The starting design was a 63-residue helical minibinder that lay against the helices of a putative Fis-like DNA-binding protein from Fastidiosibacteraceae.

Target sequence: MPATMHYGDAHKQDAHQQDLPLRDHIKEVIATYYKNMVSQGTKPQNVYELVMAEVELPLIEATMEYTGGNQSRAAKILGINRGTFRKKLAHYGML

Starting binder: MTRREAYRLARQAVNEDLSYPEGNARFNRYMEENGVPLEERGRWTMIFLMAMAVFKIEKAAAQ

Folding the sequences together gives this model.
């Protein structure tokens, strides 16, 4: 008899999920978020902004640090038009 | 509530090998007990769950 039948703990499942790629973790995060909204009786709001801020903001911050604060070089590295990049900086309060 | 607090709780949940739903349920109880306004809880939930993802990936990489 394999010992795994007592290993049906919910924690065991999630330990295996820790080996998943980032995109699968994000999918599970989003699924959990929506299930939570339903169970709490609240409506999801600004989900695109919430998700993108967790990734886009640190990306911009790290790139600005890499360039020593040079906005033009940061925009080029990120592959973003300079005007668009400045709007993102303003949006995050980095101007 | 602060990002540092949300991150601390997320790291704790991952260290205990909680699933996303299990961690979320504990975080909900924490938010309720600490009077986090209902209108802010969706935002904090996303921040918390995203932090869990980072720490789960970090933990797997350390193994």
């Amino acid at each position: 008899m394999p010992a795994t039948m007592h290993y049906g703990d919910a924690h065991k499942q999630d330990a295996h999920q820790q080996d998943l790629p980032l995109r699968d973790h994000i999918k599970e995060v989003i699924a959990t978020y929506y299930k939570n909204m339903v169970s709490q009786g609240t409506k999801p709001q600004n989900v695109y902004e919430l998700v993108m801020a967790e990734v886009e903001l640190p990306l911009i911050e790290a790139t600005m640090e890499y360039t020593g604060g040079n906005q033009s070089r940061a925009a080029k590295i990120l592959g973003i038009n300079r005007g668009t990049f400045r709007k993102k900086l303003a949006h995050y309060g980095m101007l | 509530m602060t990002r540092r607090e949300a991150y601390r709780l997320a790291r704790q949940a991952v260290n205990e090998d909680l699933s996303y739903p299990e961690g979320n349920a504990r975080f909900n109880r924490y938010m309720e007990e600490n009077g986090v306004p209902l209108e802010e809880r969706g935002r904090w939930t996303m921040i918390f769950l995203m932090a869990m993802a980072v720490f789960k990936i970090e933990k797997a990489a350390a193994q």

Binder helix 3 set M46, L49, M50 and I57 along a largely hydrophobic surface that included target L22, I26, V29, I30 and Y33. From helix 2, Y20 hydrogen-bonded to target H25, and N24 and N28 to target N36, while R3 on helix 1 formed a salt bridge with target E54. All structures here were predicted by computer, and all outcomes were calculated from their interfaces rather than measured.

The first variant carried the binder mutations Y7W and I47Q, and its predicted consequence was roughly preserved binding. Y7 on helix 1 and I47 on helix 3 had only grazed target E54. The glutamine still did, while the tryptophan found no stable partner. The starting design remained the running best.

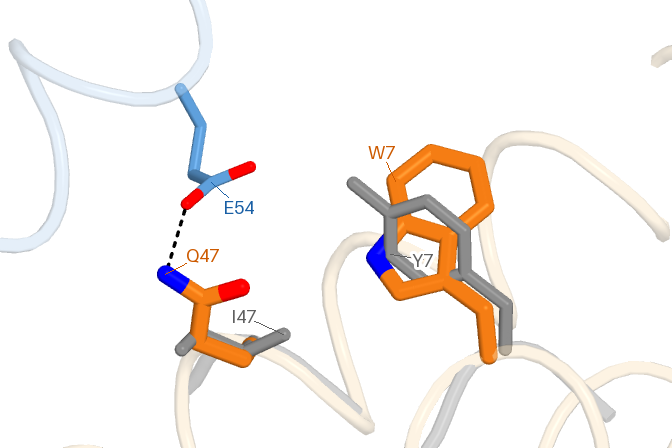
Y7W and I47Q beside target E54, with old side chains gray, new ones orange and target residues blue. Only one of the repeated predictions is pictured each time, with dashes for its possible hydrogen bonds; the description keeps to bonds found in a majority of the models.

Once N24V and A62Q were introduced, the modelled interaction strengthened. On helix 2, valine gave up the hydrogen bond to target N36 and the contact with target T32, but still rested against N36. Position 62 stayed off the interface. Elsewhere, binder N28 reached target Q40 and the G42 backbone hydrogen-bonded to target Y33, suggesting a closer fit nearby. Both mutations were carried forward as the running best.

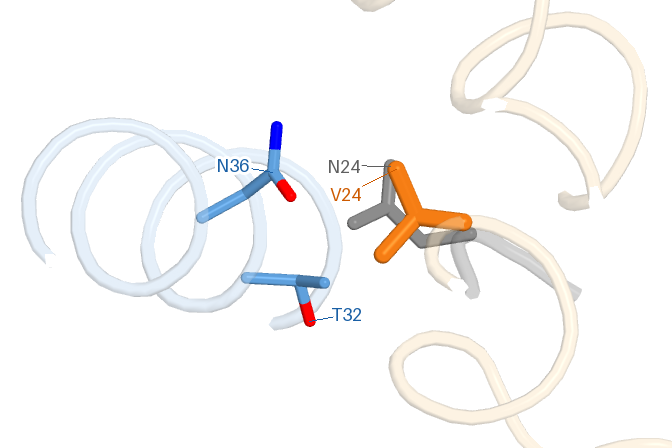
N24V with target T32 and N36.

Predicted affinity following M46R and L49F, with the running best as reference, decreased sharply. On helix 3, M46 had nestled among target I30, Y33, L50 and V51, and L49 against target V29, T32 and Y33. The variant could not be placed reliably; a buried charge, a bulkier ring or both may have been responsible.

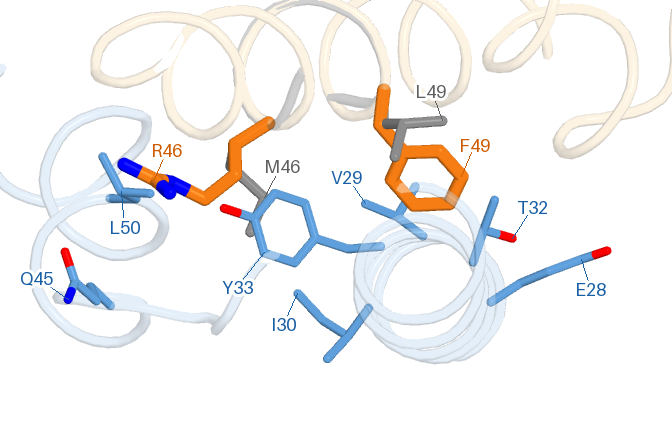
M46R and L49F laid onto the earlier design's pose, near target V29, I30, Y33 and L50.

For the M50F, Q63K variant, computed binding was about the same, and neither mutation was kept. Phenylalanine met target I26, V29 and E54 as methionine had, so this site seemed to accept another large hydrophobic side chain. Terminal residue 63 stayed clear, and binder N28 lost touch with target Q40.

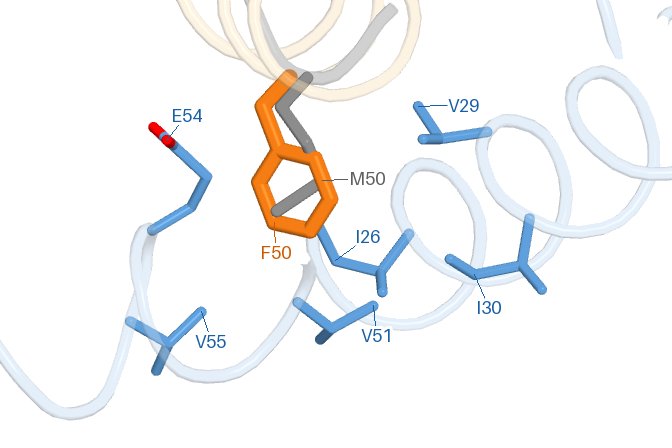
M50F among target I26, V29 and E54.

The predicted consequence of Y20R and A60F was greatly weakened binding. Y20 had lain across target E28, V29 and T32 while bonding to H25, whereas A60 only brushed target D19. No dependable pose emerged. Losing the tyrosine's flat ring and hydroxyl was the likelier cause, though it was not tested alone.

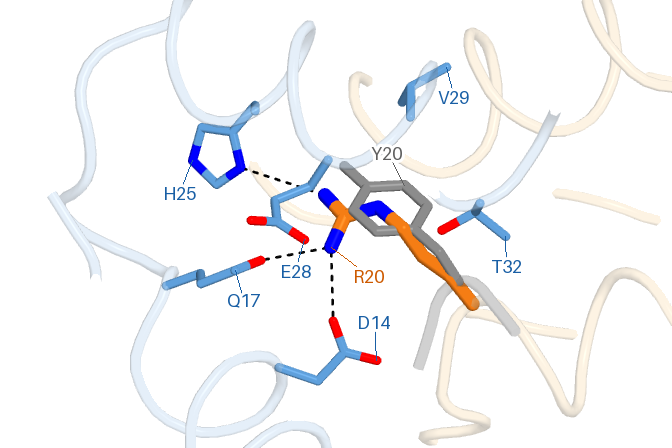
Y20R near target H25, E28, V29 and T32.

Once G42L and Q63S were introduced, the modelled interaction weakened severely, and the binder's position became uncertain. G42 on helix 3 had come close enough to bond to target Y33 through its backbone, which may have left no room for leucine. Q63 had no lasting contact to lose.

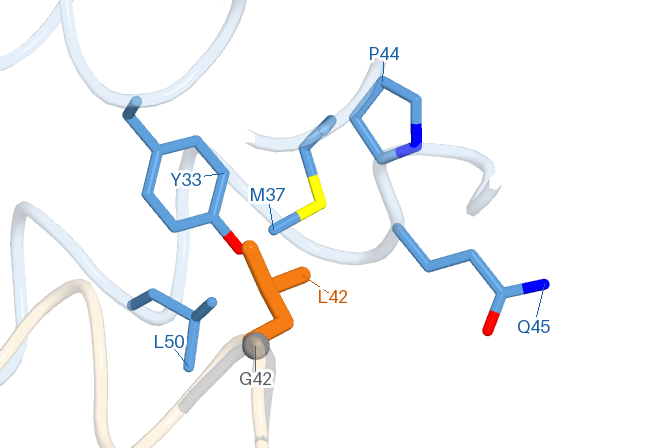
G42L laid onto the earlier design's pose, near target Y33, M37 and L50.

Expected affinity following N28H and T45S fell far below that of the running best. Histidine kept the hydrogen bond to target N36 and leaned on both N36 and Q40, and serine on helix 3 still met target Y33. The bond from binder G42 disappeared, but such modest contact changes did not explain so large a fall.

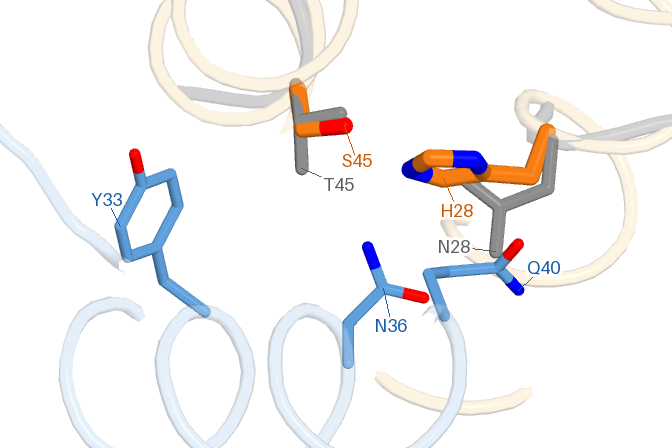
N28H and T45S with target Y33, N36 and Q40.

In the R43E, I57E variant, predicted binding was greatly diminished. Both helix 3 positions held their contacts, 43 with target L50 and 57 with target L22 and H25. E57 even added hydrogen bonds to target H25 and the L22 backbone, although binder G42 lost its own. Stripping water from carboxylates beside leucines may have cost more than the new bonds returned.

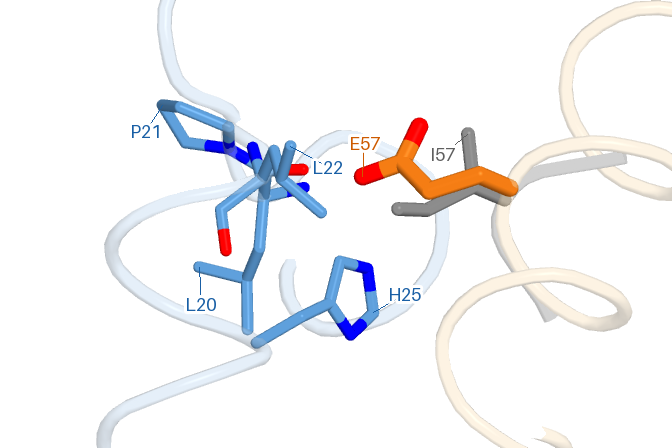
I57E beside target L22 and H25.

P21V with M46Q resulted in much weaker computed binding. P21 on helix 2 had touched target T32, and M46 had filled the hydrophobic patch around target I30 and V51. This variant had no trustworthy placement. As with arginine, a polar side chain plausibly suited that patch poorly, though replacing the proline could also have mattered.

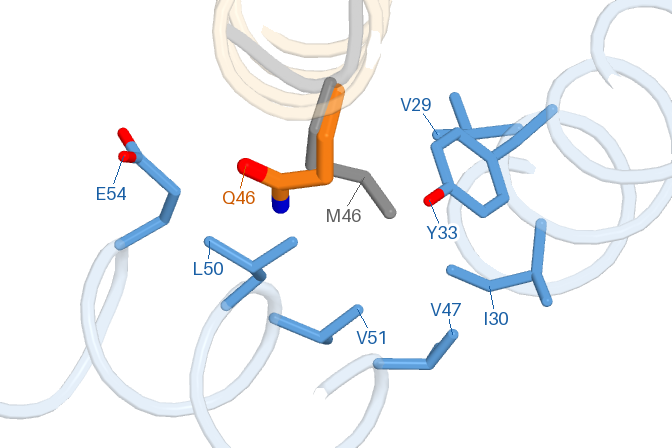
M46Q among target I30, Y33, L50 and V51.

With D17F and T45A in place, the predicted interaction weakened. Loop position 17, previously free of the target, gained only a glancing contact with target Q18. Alanine at 45 left target Y33 and merely skimmed N36, and the G42 backbone bond went too, pointing to a looser hold on that target tyrosine.

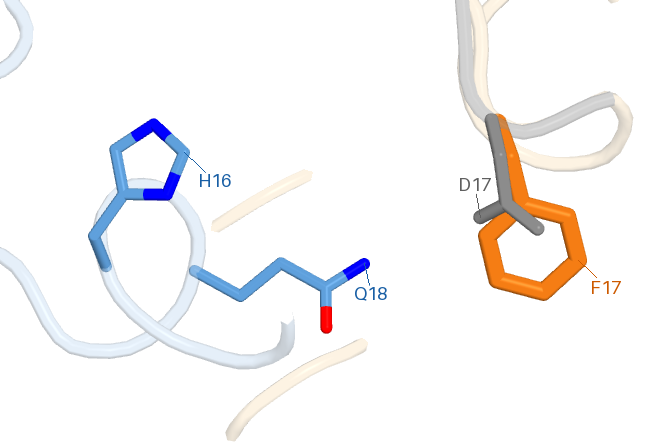
D17F near target H16 and Q18.

Modelled affinity following R3M and I57A decreased steeply. Methionine could not keep the salt bridge to target E54, and alanine no longer reached target L22 and H25. Neither new residue made a lasting contact, and either loss could have driven the drop.

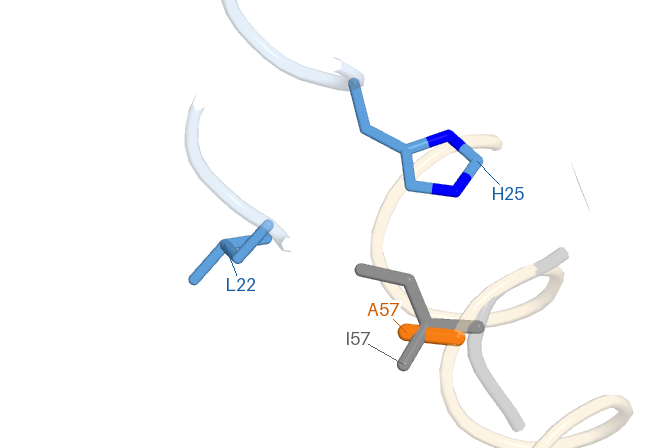
I57A with target L22 and H25.

For the L49S, K56R variant, expected binding was heavily diminished, with no reliable bound arrangement. Small, polar serine probably could not cover target V29, T32 and Y33 as leucine had. K56 on helix 3 had rested against target H25, so its replacement may have contributed.

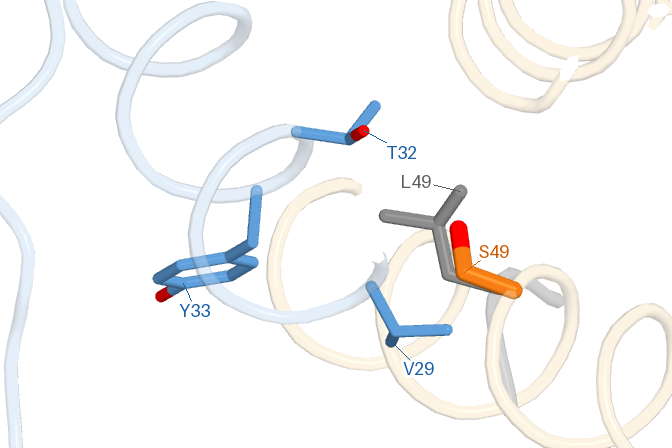
L49S facing target V29, T32 and Y33.

The consequence of R3E and L49I was far weaker predicted binding, and the pose was left in doubt. Glutamate put a like charge where R3 had paired with target E54. Isoleucine kept position 49 hydrophobic, but it branches nearer the backbone and may have fitted target V29, T32 and Y33 less well.

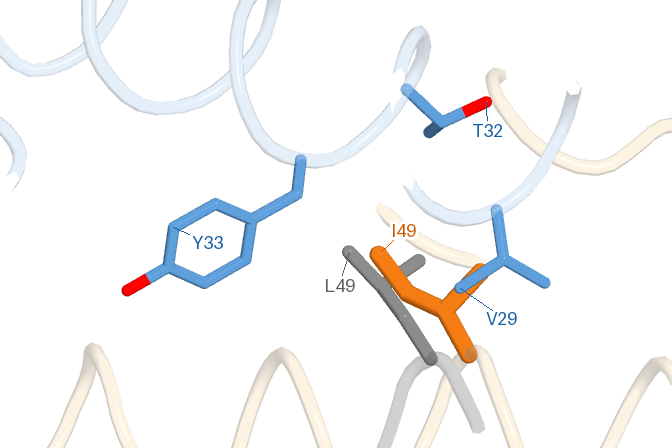
L49I beside target V29, T32 and Y33.

Once N28D and K56R were introduced, the computed interaction weakened. Aspartate retained the hydrogen bond to target N36 and turned the contact with target Q40 into another, while residue 56 shifted from target H25 to H16. Leaving the target helix, or placing a charge at 28, may have outweighed the added bond.

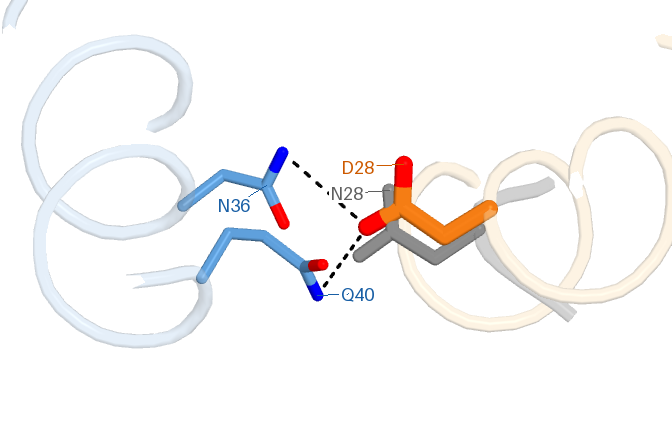
N28D with target N36 and Q40.

Relative to the running best, predicted affinity following N28D and A53E dropped sharply, and no convincing complex formed in the model. A53 on helix 3 had lightly touched target H25 and V29. Since N28D had accompanied a milder loss in the previous variant, suspicion fell on the longer, charged glutamate crowding that spot.

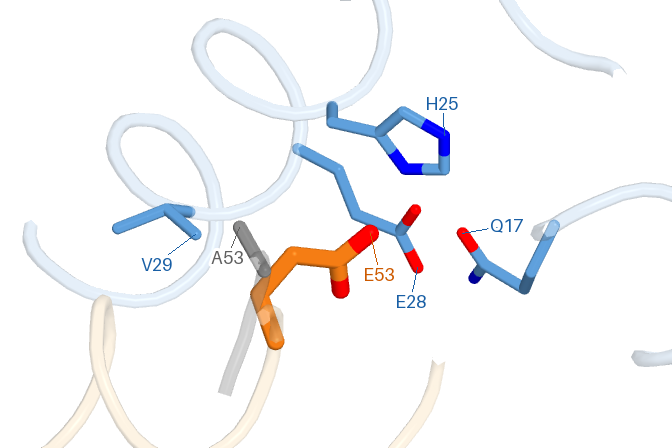
A53E near target H25, E28 and V29.

In the R3H, A60Y variant, modelled binding was much diminished. Histidine, shorter and mostly neutral, lost the salt bridge to target E54, and tyrosine only traded a faint contact with target D19 for one with Q18. Binder M50 also parted from target E54, and G42 from target Y33, suggesting a wider loosening.

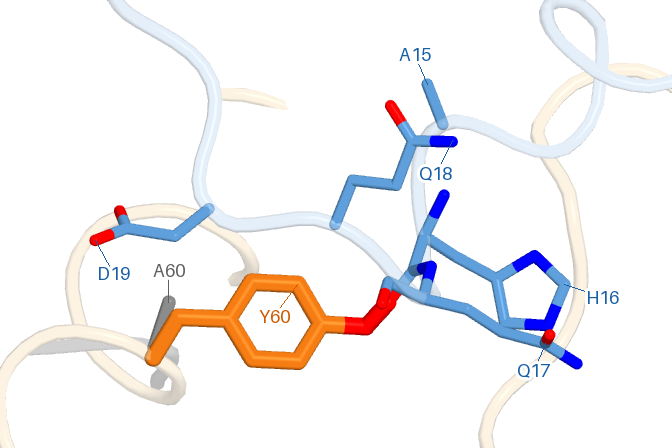
A60Y near target Q18 and D19.

N28H together with L49I led to greatly weakened predicted binding. With no credible pose, the contacts of position 28 with target N36 and Q40, and of 49 with target V29, T32 and Y33, could not be followed. Each mutation had already appeared in a much poorer variant, but neither had been isolated.

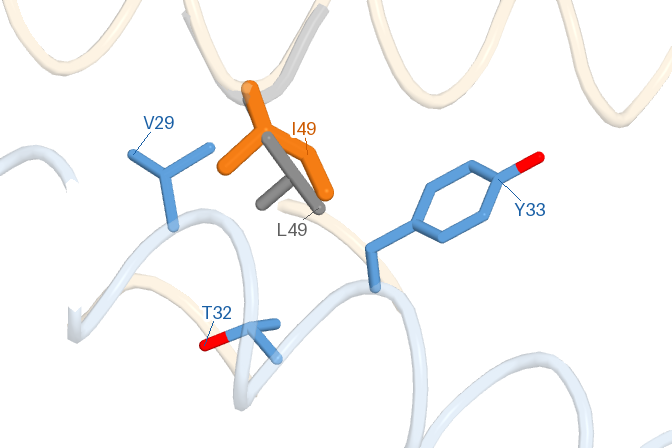
L49I and the neighbouring target residues V29, T32 and Y33.

After V24A and M50A were introduced, the modelled interaction weakened. Position 24 went from resting on target N36 to skimming it and T32. Position 50 let go of target I26 and E54 and scarcely reached V29, and the G42 bond was lost. The short alanines probably left too little surface buried.

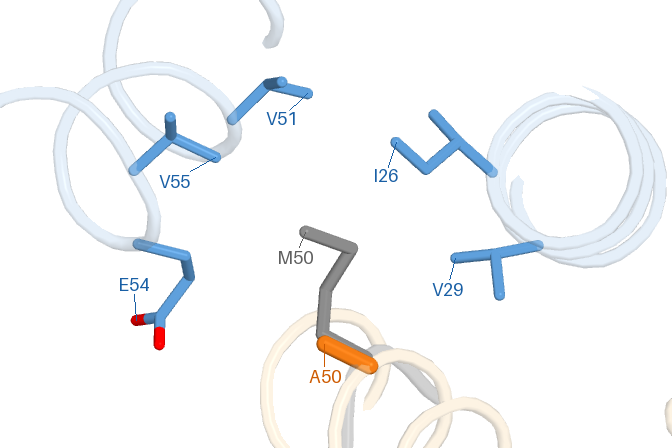
M50A among target I26, V29 and E54.

Predicted affinity following R43K and V54F increased greatly, and this variant became the running best. Lysine lay against target L50 as arginine had. On helix 3, phenylalanine reached target E54, where valine had made no stable contact. Binder Y7 gained a hydrogen bond to that glutamate, I47 settled against it, and M50 met target V51, although the G42 bond was lost. Tighter packing around target E54 was a plausible cause, but the two mutations were not separated.

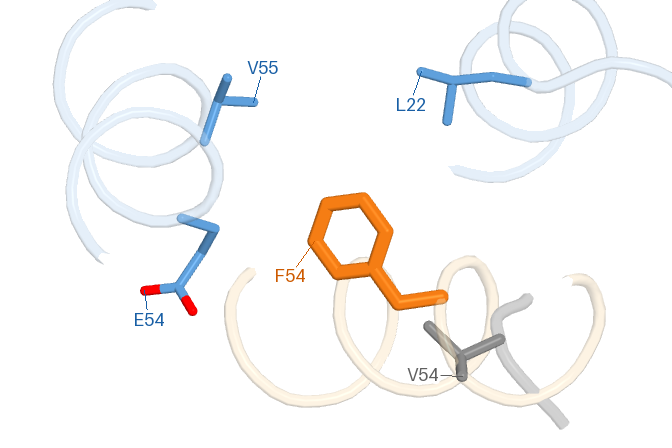
V54F with target L22, E54 and V55.

That variant was the best overall, carrying N24V, R43K, V54F and A62Q. Its interface was confidently modelled, and its predicted binding was far better than that of the starting design.

Final binder: MTRREAYRLARQAVNEDLSYPEGVARFNRYMEENGVPLEERGKWTMIFLMAMAFFKIEKAAQQ

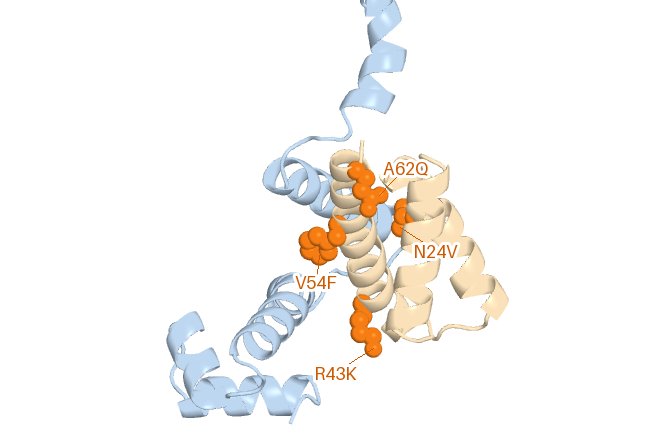
The final complex, with the target pale blue, the binder pale orange and side chains that differ from the start as orange spheres.

Because mutations came in pairs, the lessons for single positions were inferences. The predictions favored a hydrophobic face on binder helix 3: methionine at 46 among target I30, Y33, L50 and V51, leucine at 49 over target V29, T32 and Y33, methionine or phenylalanine at 50, and isoleucine at 57 by target L22 and H25. Around target E54, they favored arginine at binder position 3 for the salt bridge and, paired with K43, phenylalanine at 54. The best design also held Y20 and K56 at target H25, V24 and N28 at target N36, and T45 at target Y33.

The predictions disfavored variants that put polar or charged side chains on the hydrophobic face, trimmed it to alanine, replaced R3 or Y20, or enlarged the small binder residues G42 and A53. Extra hydrogen bonds were no guarantee of better predicted binding, and some were dispensable in designs that kept the hydrophobic packing and the salt bridge.